Biochemist: Which surface of the target, human spectrin beta chain, non-erythrocytic 5 (SPTBN5), does this nanobody cover?

The target sequence is: TPTMEGSLEFKQHLLPGGRQPSSSSWDSCRGNLQGSSLSLFLDERMAAEKVASIALLDLTGARCERLRGRHGRKHTFSLRLTSGAEILFAAPSEEQAESWWRALGSTAA

The starting nanobody is: DVQLVESGGGLVQPGGSLRLSCAASGFMFRSYAVGWFRQAPGKEREFIGGISFRGGTTYYAVSVKGRFTISRDNSKNTLYLQMNSLRPEDTAVYYCAAKTGFSYKLPSDYDYWGQGTLVTVSS

The predicted pose of the binder on its target:
């Protein structure tokens, strides 16, 4: 049973090494937090079958921060990985963003 | 079985343009980040740029930024590289490569590789 799962939008803000991408836009996914790993899937069906994840993020040493009204979305948080990559996430509601932030913060710490 | 097949290479004059294609089969292309690399004779494989699984994020090496454009068409399982303002230093074998997750610059991060297509920029 995952610690947290649900629909998210995400945007790659920084690449590994802390470099900015040439362009970046918001995209949708289904997130699944289990242990110290956050898996992102194309949609709910792919997440339920646990096939063809679009990303598997190791949260060891990562930092999670709540954001407000940045990058064109309201209910946002960021995840900074030890690689220097930074991914922004947006949840469907403020309540869900807080839940994700708390779950990710406790896993990353 | 997994295949990535580059095409579109050839001889082009300096200042010219060329469009490379990379056809994918045998895996769920739409869930993979993809990148272009190149290797000139006697040199190590160099990252050119990458594109996320739906194209929402792109990255380019400084040496090609502004001249090269990466795109993908997931309905055709195809990755493209539009090369403009070509220079002799762009002469190389060009490879496409695919991985899950977010794009990285290191060749060791990629799961699948094409065989390459030669681009020669010469008068």
């Amino acid at each position: 049973t995952p610690t947290m799962e649900g629909s998210l939008e995400f945007k790659q803000h920084l690449l590994p090494g802390g470099r900015q991408p040439s362009s970046s836009s918001w995209d949708s996914c289904r997130g699944n937090l289990q242990g110290s790993s956050l898996s992102l899937f194309l949609d709910e069906r792919m997440a339920a079958e646990k096939v063809a994840s679009i990303a598997l993020l190791d949260l060891t040493g990562a930092r999670c921060e709540r954001l407000r009204g940045r990058h064109g979305r309201k209910h946002t948080f960021s995840l900074r990985l030890t690689s220097g990559a930074e991914i922004l996430f947006a949840a469907p509601s403020e309540e869900q963003a807080e839940s994700w932030w708390r779950a990710l913060g406790s896993t990353a710490a | 079985d997994v295949q990535l097949v580059e095409s579109g290479g050839g001889l082009v004059q300096p200042g010219g343009s060329l469009r490379l294609s990379c056809a994918a089969s045998g895996f769920m292309f739409r869930s993979y980040a993809v990148g272009w690399f190149r290797q000139a004779p006697g040199k190590e494989r160099e990252f050119i740029g990458g594109i996320s699984f739906r194209g929402g994020t792109t990255y380019y090496a400084v040496s090609v930024k502004g001249r090269f454009t990466i795109s993908r068409d997931n309905s055709k399982n195809t990755l493209y590289l539009q090369m403009n303002s070509l220079r002799p230093e762009d002469t190389a074998v060009y490879y496409c490569a695919a991985k899950t997750g977010f794009s990285y610059k290191l060749p060791s991060d990629y799961d699948y590789w094409g065989q390459g297509t030669l681009v020669t920029v010469s008068s």

Structural biologist: It covers several strands, their neighbouring loops and the edge of a helix. All structures here are computed, and each replacement's effect is inferred from the predicted interface rather than measured. Numbering runs sequentially along each chain, without an antibody scheme. Each variant faces the incumbent, the best design so far.

Biochemist: What does Gly101→Ile do in the binder's CDR3?

Structural biologist: Gly101 makes a backbone-to-backbone hydrogen bond with target Ile54. The variant is predicted to bind far more weakly, and its position on the target is uncertain. A branched side chain probably cannot fit where the backbones approach so closely. Glycine stays.

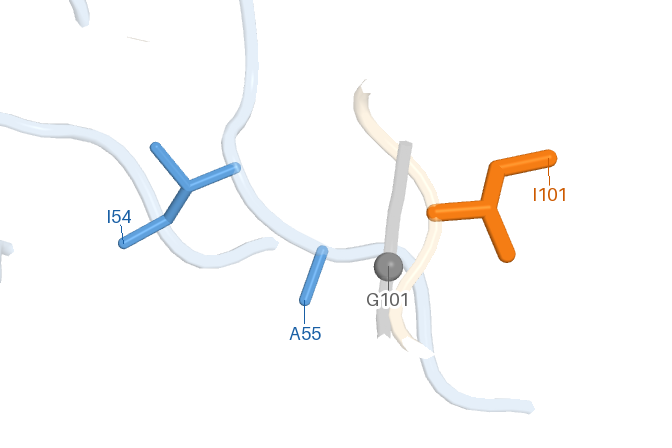
Gly101→Ile beside target Ile54 and Ala55, with the old residue gray, the new one orange and target residues blue. In every panel, a dashed line is a polar contact in that particular model; the description keeps to bonds found in a majority of the models.

Biochemist: And Phe102→Asp, next door?

Structural biologist: Phe102 nestles among target Phe10, Gln12, Ala55, Leu57 and Ile87. Aspartate comes out far behind in the prediction, with no dependable docking arrangement. It likely leaves this mostly hydrophobic patch unfilled while bringing a charge that is costly to bury.

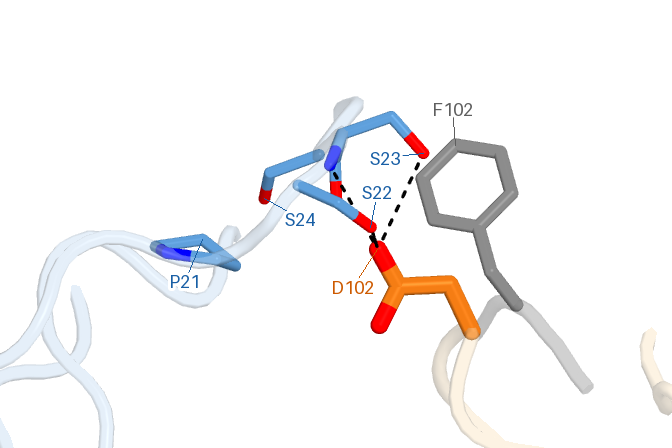
Phe102→Asp, with the old binder superimposed on the new pose and target Pro21, Ser22, Ser23 and Ser24 drawn.

Biochemist: How does Tyr104→Val fare?

Structural biologist: Tyr104, also in CDR3, rests against target Pro16. Valine underperforms in silico, so the starting design remains the incumbent. The new contacts are too uncertain to read, but a short side chain may lack the ring's reach.

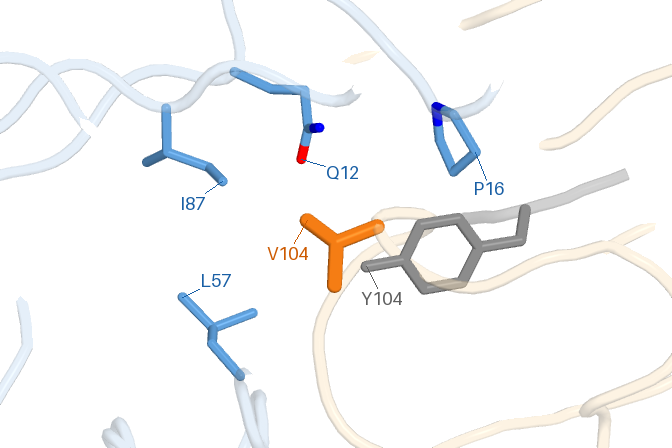
Tyr104→Val, with the old binder overlaid on the new pose and target Gln12, Pro16, Leu57 and Ile87 drawn.

Biochemist: What about Tyr104→Trp?

Structural biologist: This exchanges the ring on target Pro16 for a larger one. Predicted binding is greatly improved, and the variant becomes the incumbent. Trp104 hydrogen-bonds to target Gln12 and lies against Leu15. Binder Thr100 now meets target Ile54, and binder Phe102 adds contact with Leu40 and a backbone hydrogen bond to Gln12, although binder Thr57 loses its packing against Ser24. The indole's broad face and NH donor seem to seat the whole of CDR3 better.

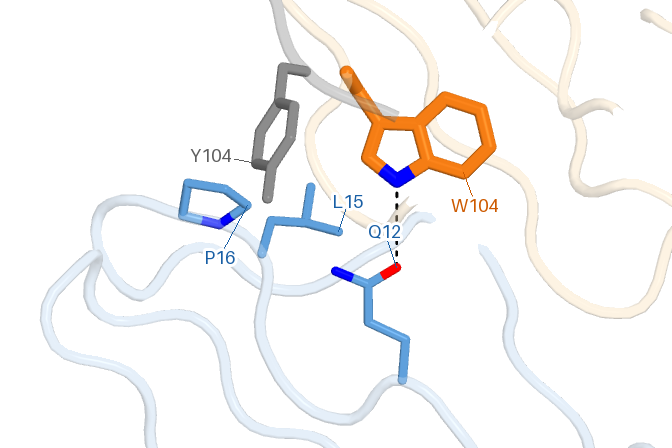
Tyr104→Trp with target Gln12, Leu15 and Pro16.

Biochemist: Turning to CDR2, what happens with Phe53→Tyr?

Structural biologist: Phe53 touches target Phe10, Asp27, Leu42 and Ile54. Tyrosine reduces predicted binding and is not kept. Of those partners it retains only Ile54, whose backbone it also hydrogen-bonds. Satisfying the hydroxyl may draw the ring away from Phe10, a cost that new contacts from binder Thr57, Tyr59 and Ser103 apparently do not repay.

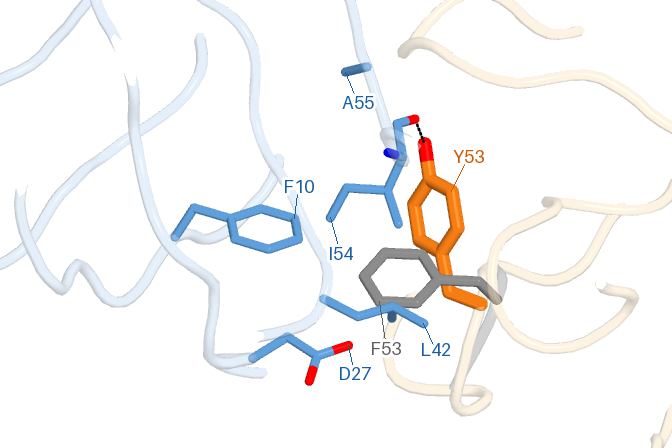
Phe53→Tyr among target Phe10, Asp27, Leu42, Ile54 and Ala55.

Biochemist: And Thr58→Phe?

Structural biologist: Thr58 pairs its backbone with those of target Ser22 and Ser23, and its hydroxyl bonds to Ser23. The variant underperforms badly in silico and cannot be placed reliably. A bulky ring plausibly crowds that backbone pairing.

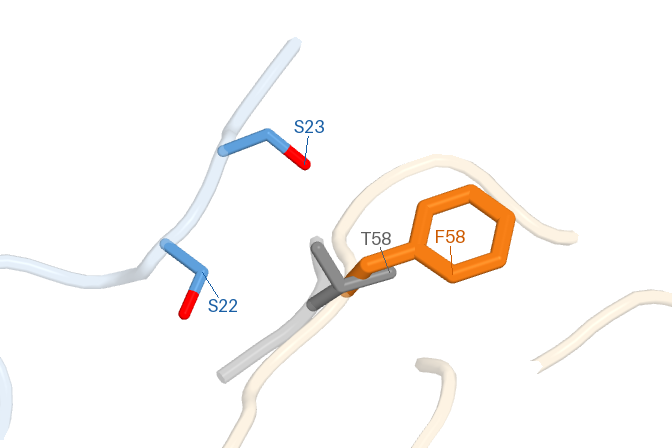
Thr58→Phe beside target Ser22 and Ser23.

Biochemist: How does Thr58→Asp compare with the incumbent?

Structural biologist: It replaces the same threonine on target Ser22 and Ser23, and predicted binding is sharply reduced. Again, no trustworthy pose emerges. Aspartate is small, so bulk is unlikely to be the only constraint; its charge or weak preference for extended backbones may matter. Thr58 stays.

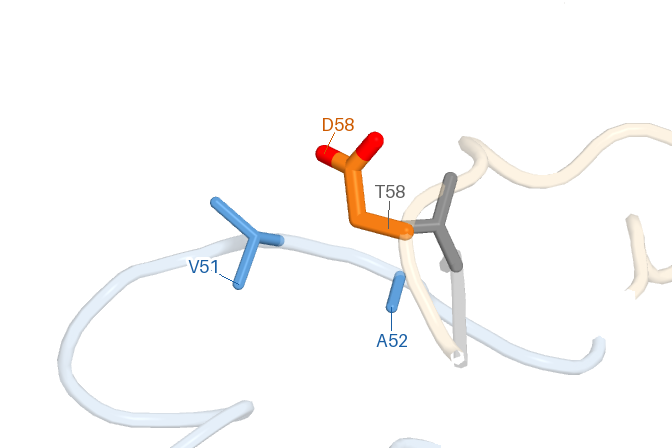
Thr58→Asp, with the old binder superimposed on the new pose and target Val51 and Ala52 drawn.

Biochemist: What does Met28→Phe do in CDR1?

Structural biologist: Met28 lies against target Met46 and Ala52. Predicted binding is essentially unchanged, so methionine remains. Phenylalanine keeps both partners and reaches target Leu42, which also gains contact with binder Arg54 but loses it with binder Arg30. Either hydrophobic side chain seems adequate here.

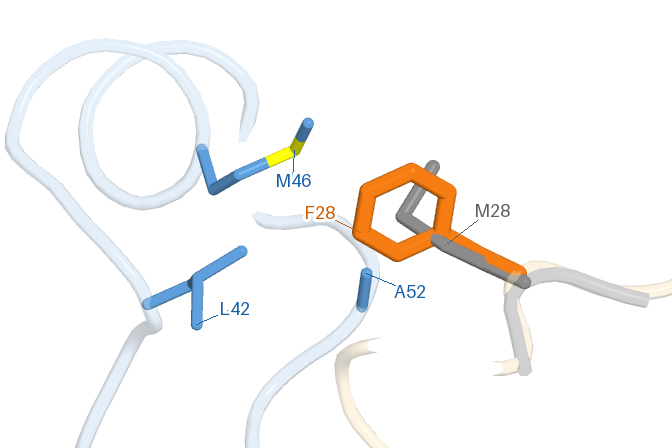
Met28→Phe with target Leu42, Met46 and Ala52.

Biochemist: Back in CDR2, what about Phe53→Trp?

Structural biologist: The incumbent's Phe53 still sits among target Phe10, Asp27, Leu42 and Ile54. Tryptophan comes out ahead in the prediction and is carried forward alongside Trp104. It touches just Phe10 and Ile54, so the contacts alone do not explain the gain. Perhaps the broader ring covers that hydrophobic pair better, whereas tyrosine gives up Phe10.

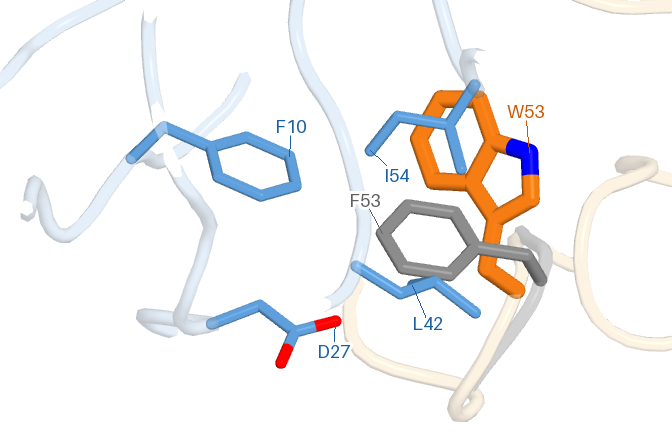
Phe53→Trp among target Phe10, Asp27, Leu42 and Ile54.

Biochemist: What follows from Trp104→Asp?

Structural biologist: In this incumbent, Trp104 hydrogen-bonds to target Gln12. The variant is predicted to bind much more weakly, so tryptophan stays. Aspartate only grazes target Pro16, binder Thr100 loses target Ile54, and hydrogen bonds shift in CDR1 and CDR2. Taken with valine and tyrosine, this suggests that the position needs a large ring to reach the target and support CDR3.

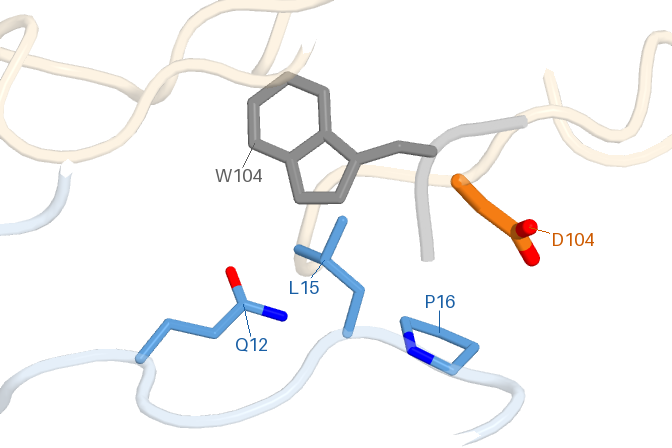
Trp104→Asp with target Gln12, Leu15 and Pro16.

Biochemist: And its neighbour, Lys105→Glu?

Structural biologist: Lys105 sits near target Arg19, both positively charged. This variant outperforms the incumbent in silico and takes its place. Glu105 forms a salt bridge with Arg19, while binder Tyr59 gains contact with target Pro21 and binder Trp104 again meets Leu15. Turning repulsion into attraction is the likely reason.

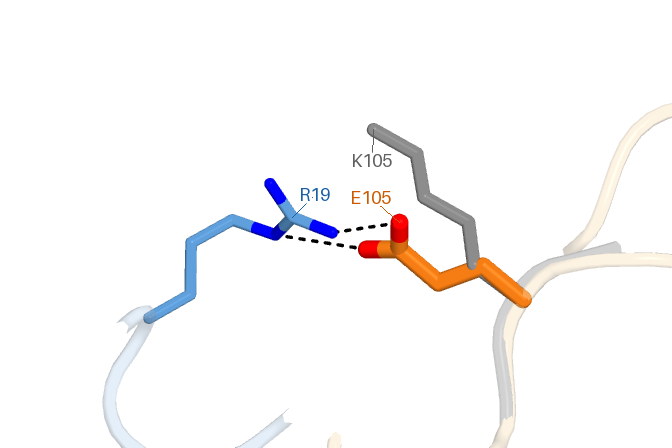
Lys105→Glu beside target Arg19.

Biochemist: How does Thr58→Ser turn out?

Structural biologist: Thr58 has its backbone bonds to target Ser22 and Ser23, plus the hydroxyl bond to Ser23. Serine comes out about level in the prediction and is not adopted. It preserves the backbone pairing but loses the side-chain bond. The pairing therefore seems to be what counts, and small neutral residues appear to permit it where phenylalanine and aspartate do not.

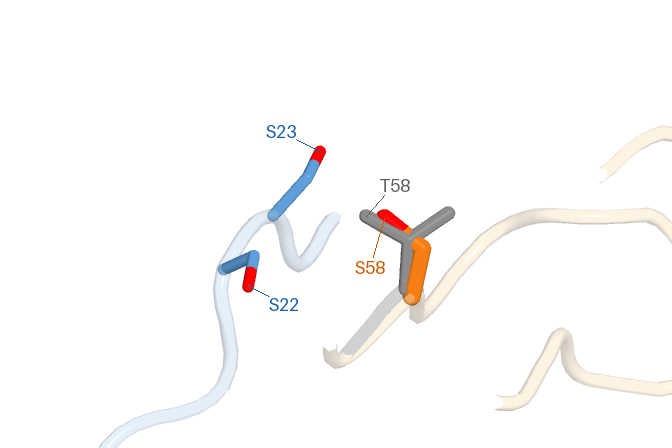
Thr58→Ser beside target Ser22 and Ser23.

Biochemist: What about Gly56→His?

Structural biologist: Gly56, in CDR2, hydrogen-bonds through its backbone to target Ser25. With histidine, predicted binding is about the same, and the incumbent stands. His56 keeps those bonds, adds others to target Ser25 and the Trp26 backbone, and leans on Asp27. Meanwhile, binder Thr58 loses its side-chain bond to Ser23 and binder Tyr59 leaves Pro21, so gains and losses may cancel.

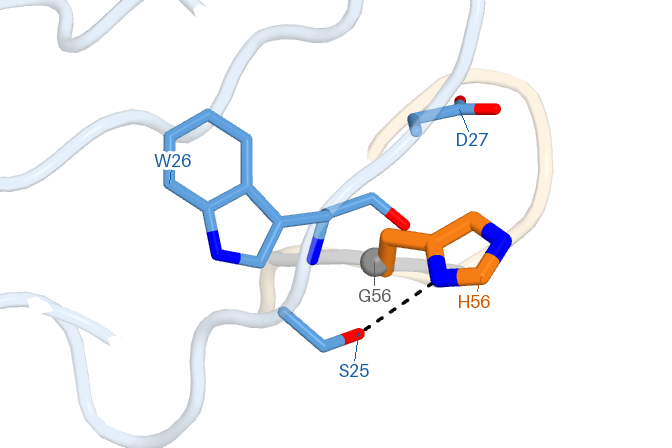
Gly56→His with target Ser25, Trp26 and Asp27.

Biochemist: And Thr100→Ile in CDR3?

Structural biologist: Thr100 rests on target Ile54. The variant performs much like the incumbent in silico, so threonine is retained. Isoleucine touches the same residue, suggesting that either branched side chain supplies enough surface.

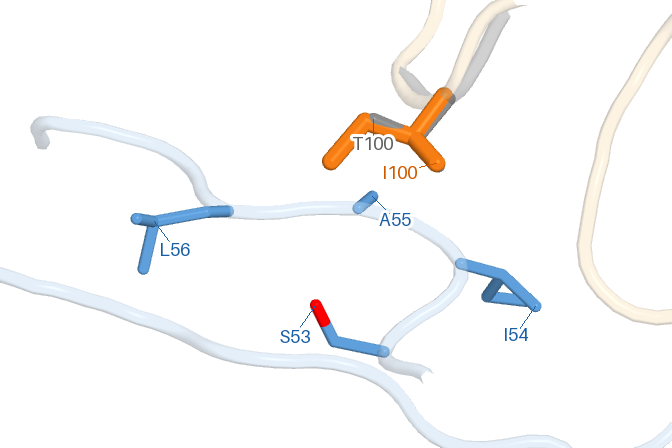
Thr100→Ile with target Ser53, Ile54, Ala55 and Leu56.

Biochemist: Which design ranks highest overall?

Structural biologist: The one carrying Phe53→Trp + Tyr104→Trp + Lys105→Glu. It is predicted to bind far more tightly than the starting nanobody, and its interface is modelled with confidence.

Its sequence is: DVQLVESGGGLVQPGGSLRLSCAASGFMFRSYAVGWFRQAPGKEREFIGGISWRGGTTYYAVSVKGRFTISRDNSKNTLYLQMNSLRPEDTAVYYCAAKTGFSWELPSDYDYWGQGTLVTVSS

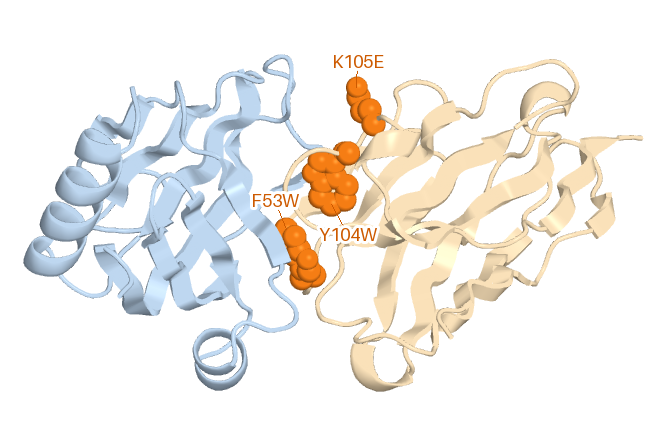
The whole final complex, with the target pale blue, the binder pale orange and side chains that differ from the start as orange spheres.

Biochemist: So what does this target want from a binder?

Structural biologist: The predictions favor aromatic side chains at three binder positions: tryptophan at 53 against target Phe10 and Ile54, phenylalanine at 102 in the patch around Phe10, Leu57 and Ile87, and tryptophan at 104 beside Gln12 and Leu15. They also favor glutamate at 105, opposite target Arg19. Where backbones pair, they prefer glycine at binder position 101 and threonine or serine at 58. Binder positions 28, 56 and 100 tolerate the replacements tried without a clear gain, even where contacts are added.

They disfavor isoleucine's bulk at 101, phenylalanine at 58, aspartate at 58 or 102, short side chains at 104, tyrosine at 53, and a positive charge facing target Arg19.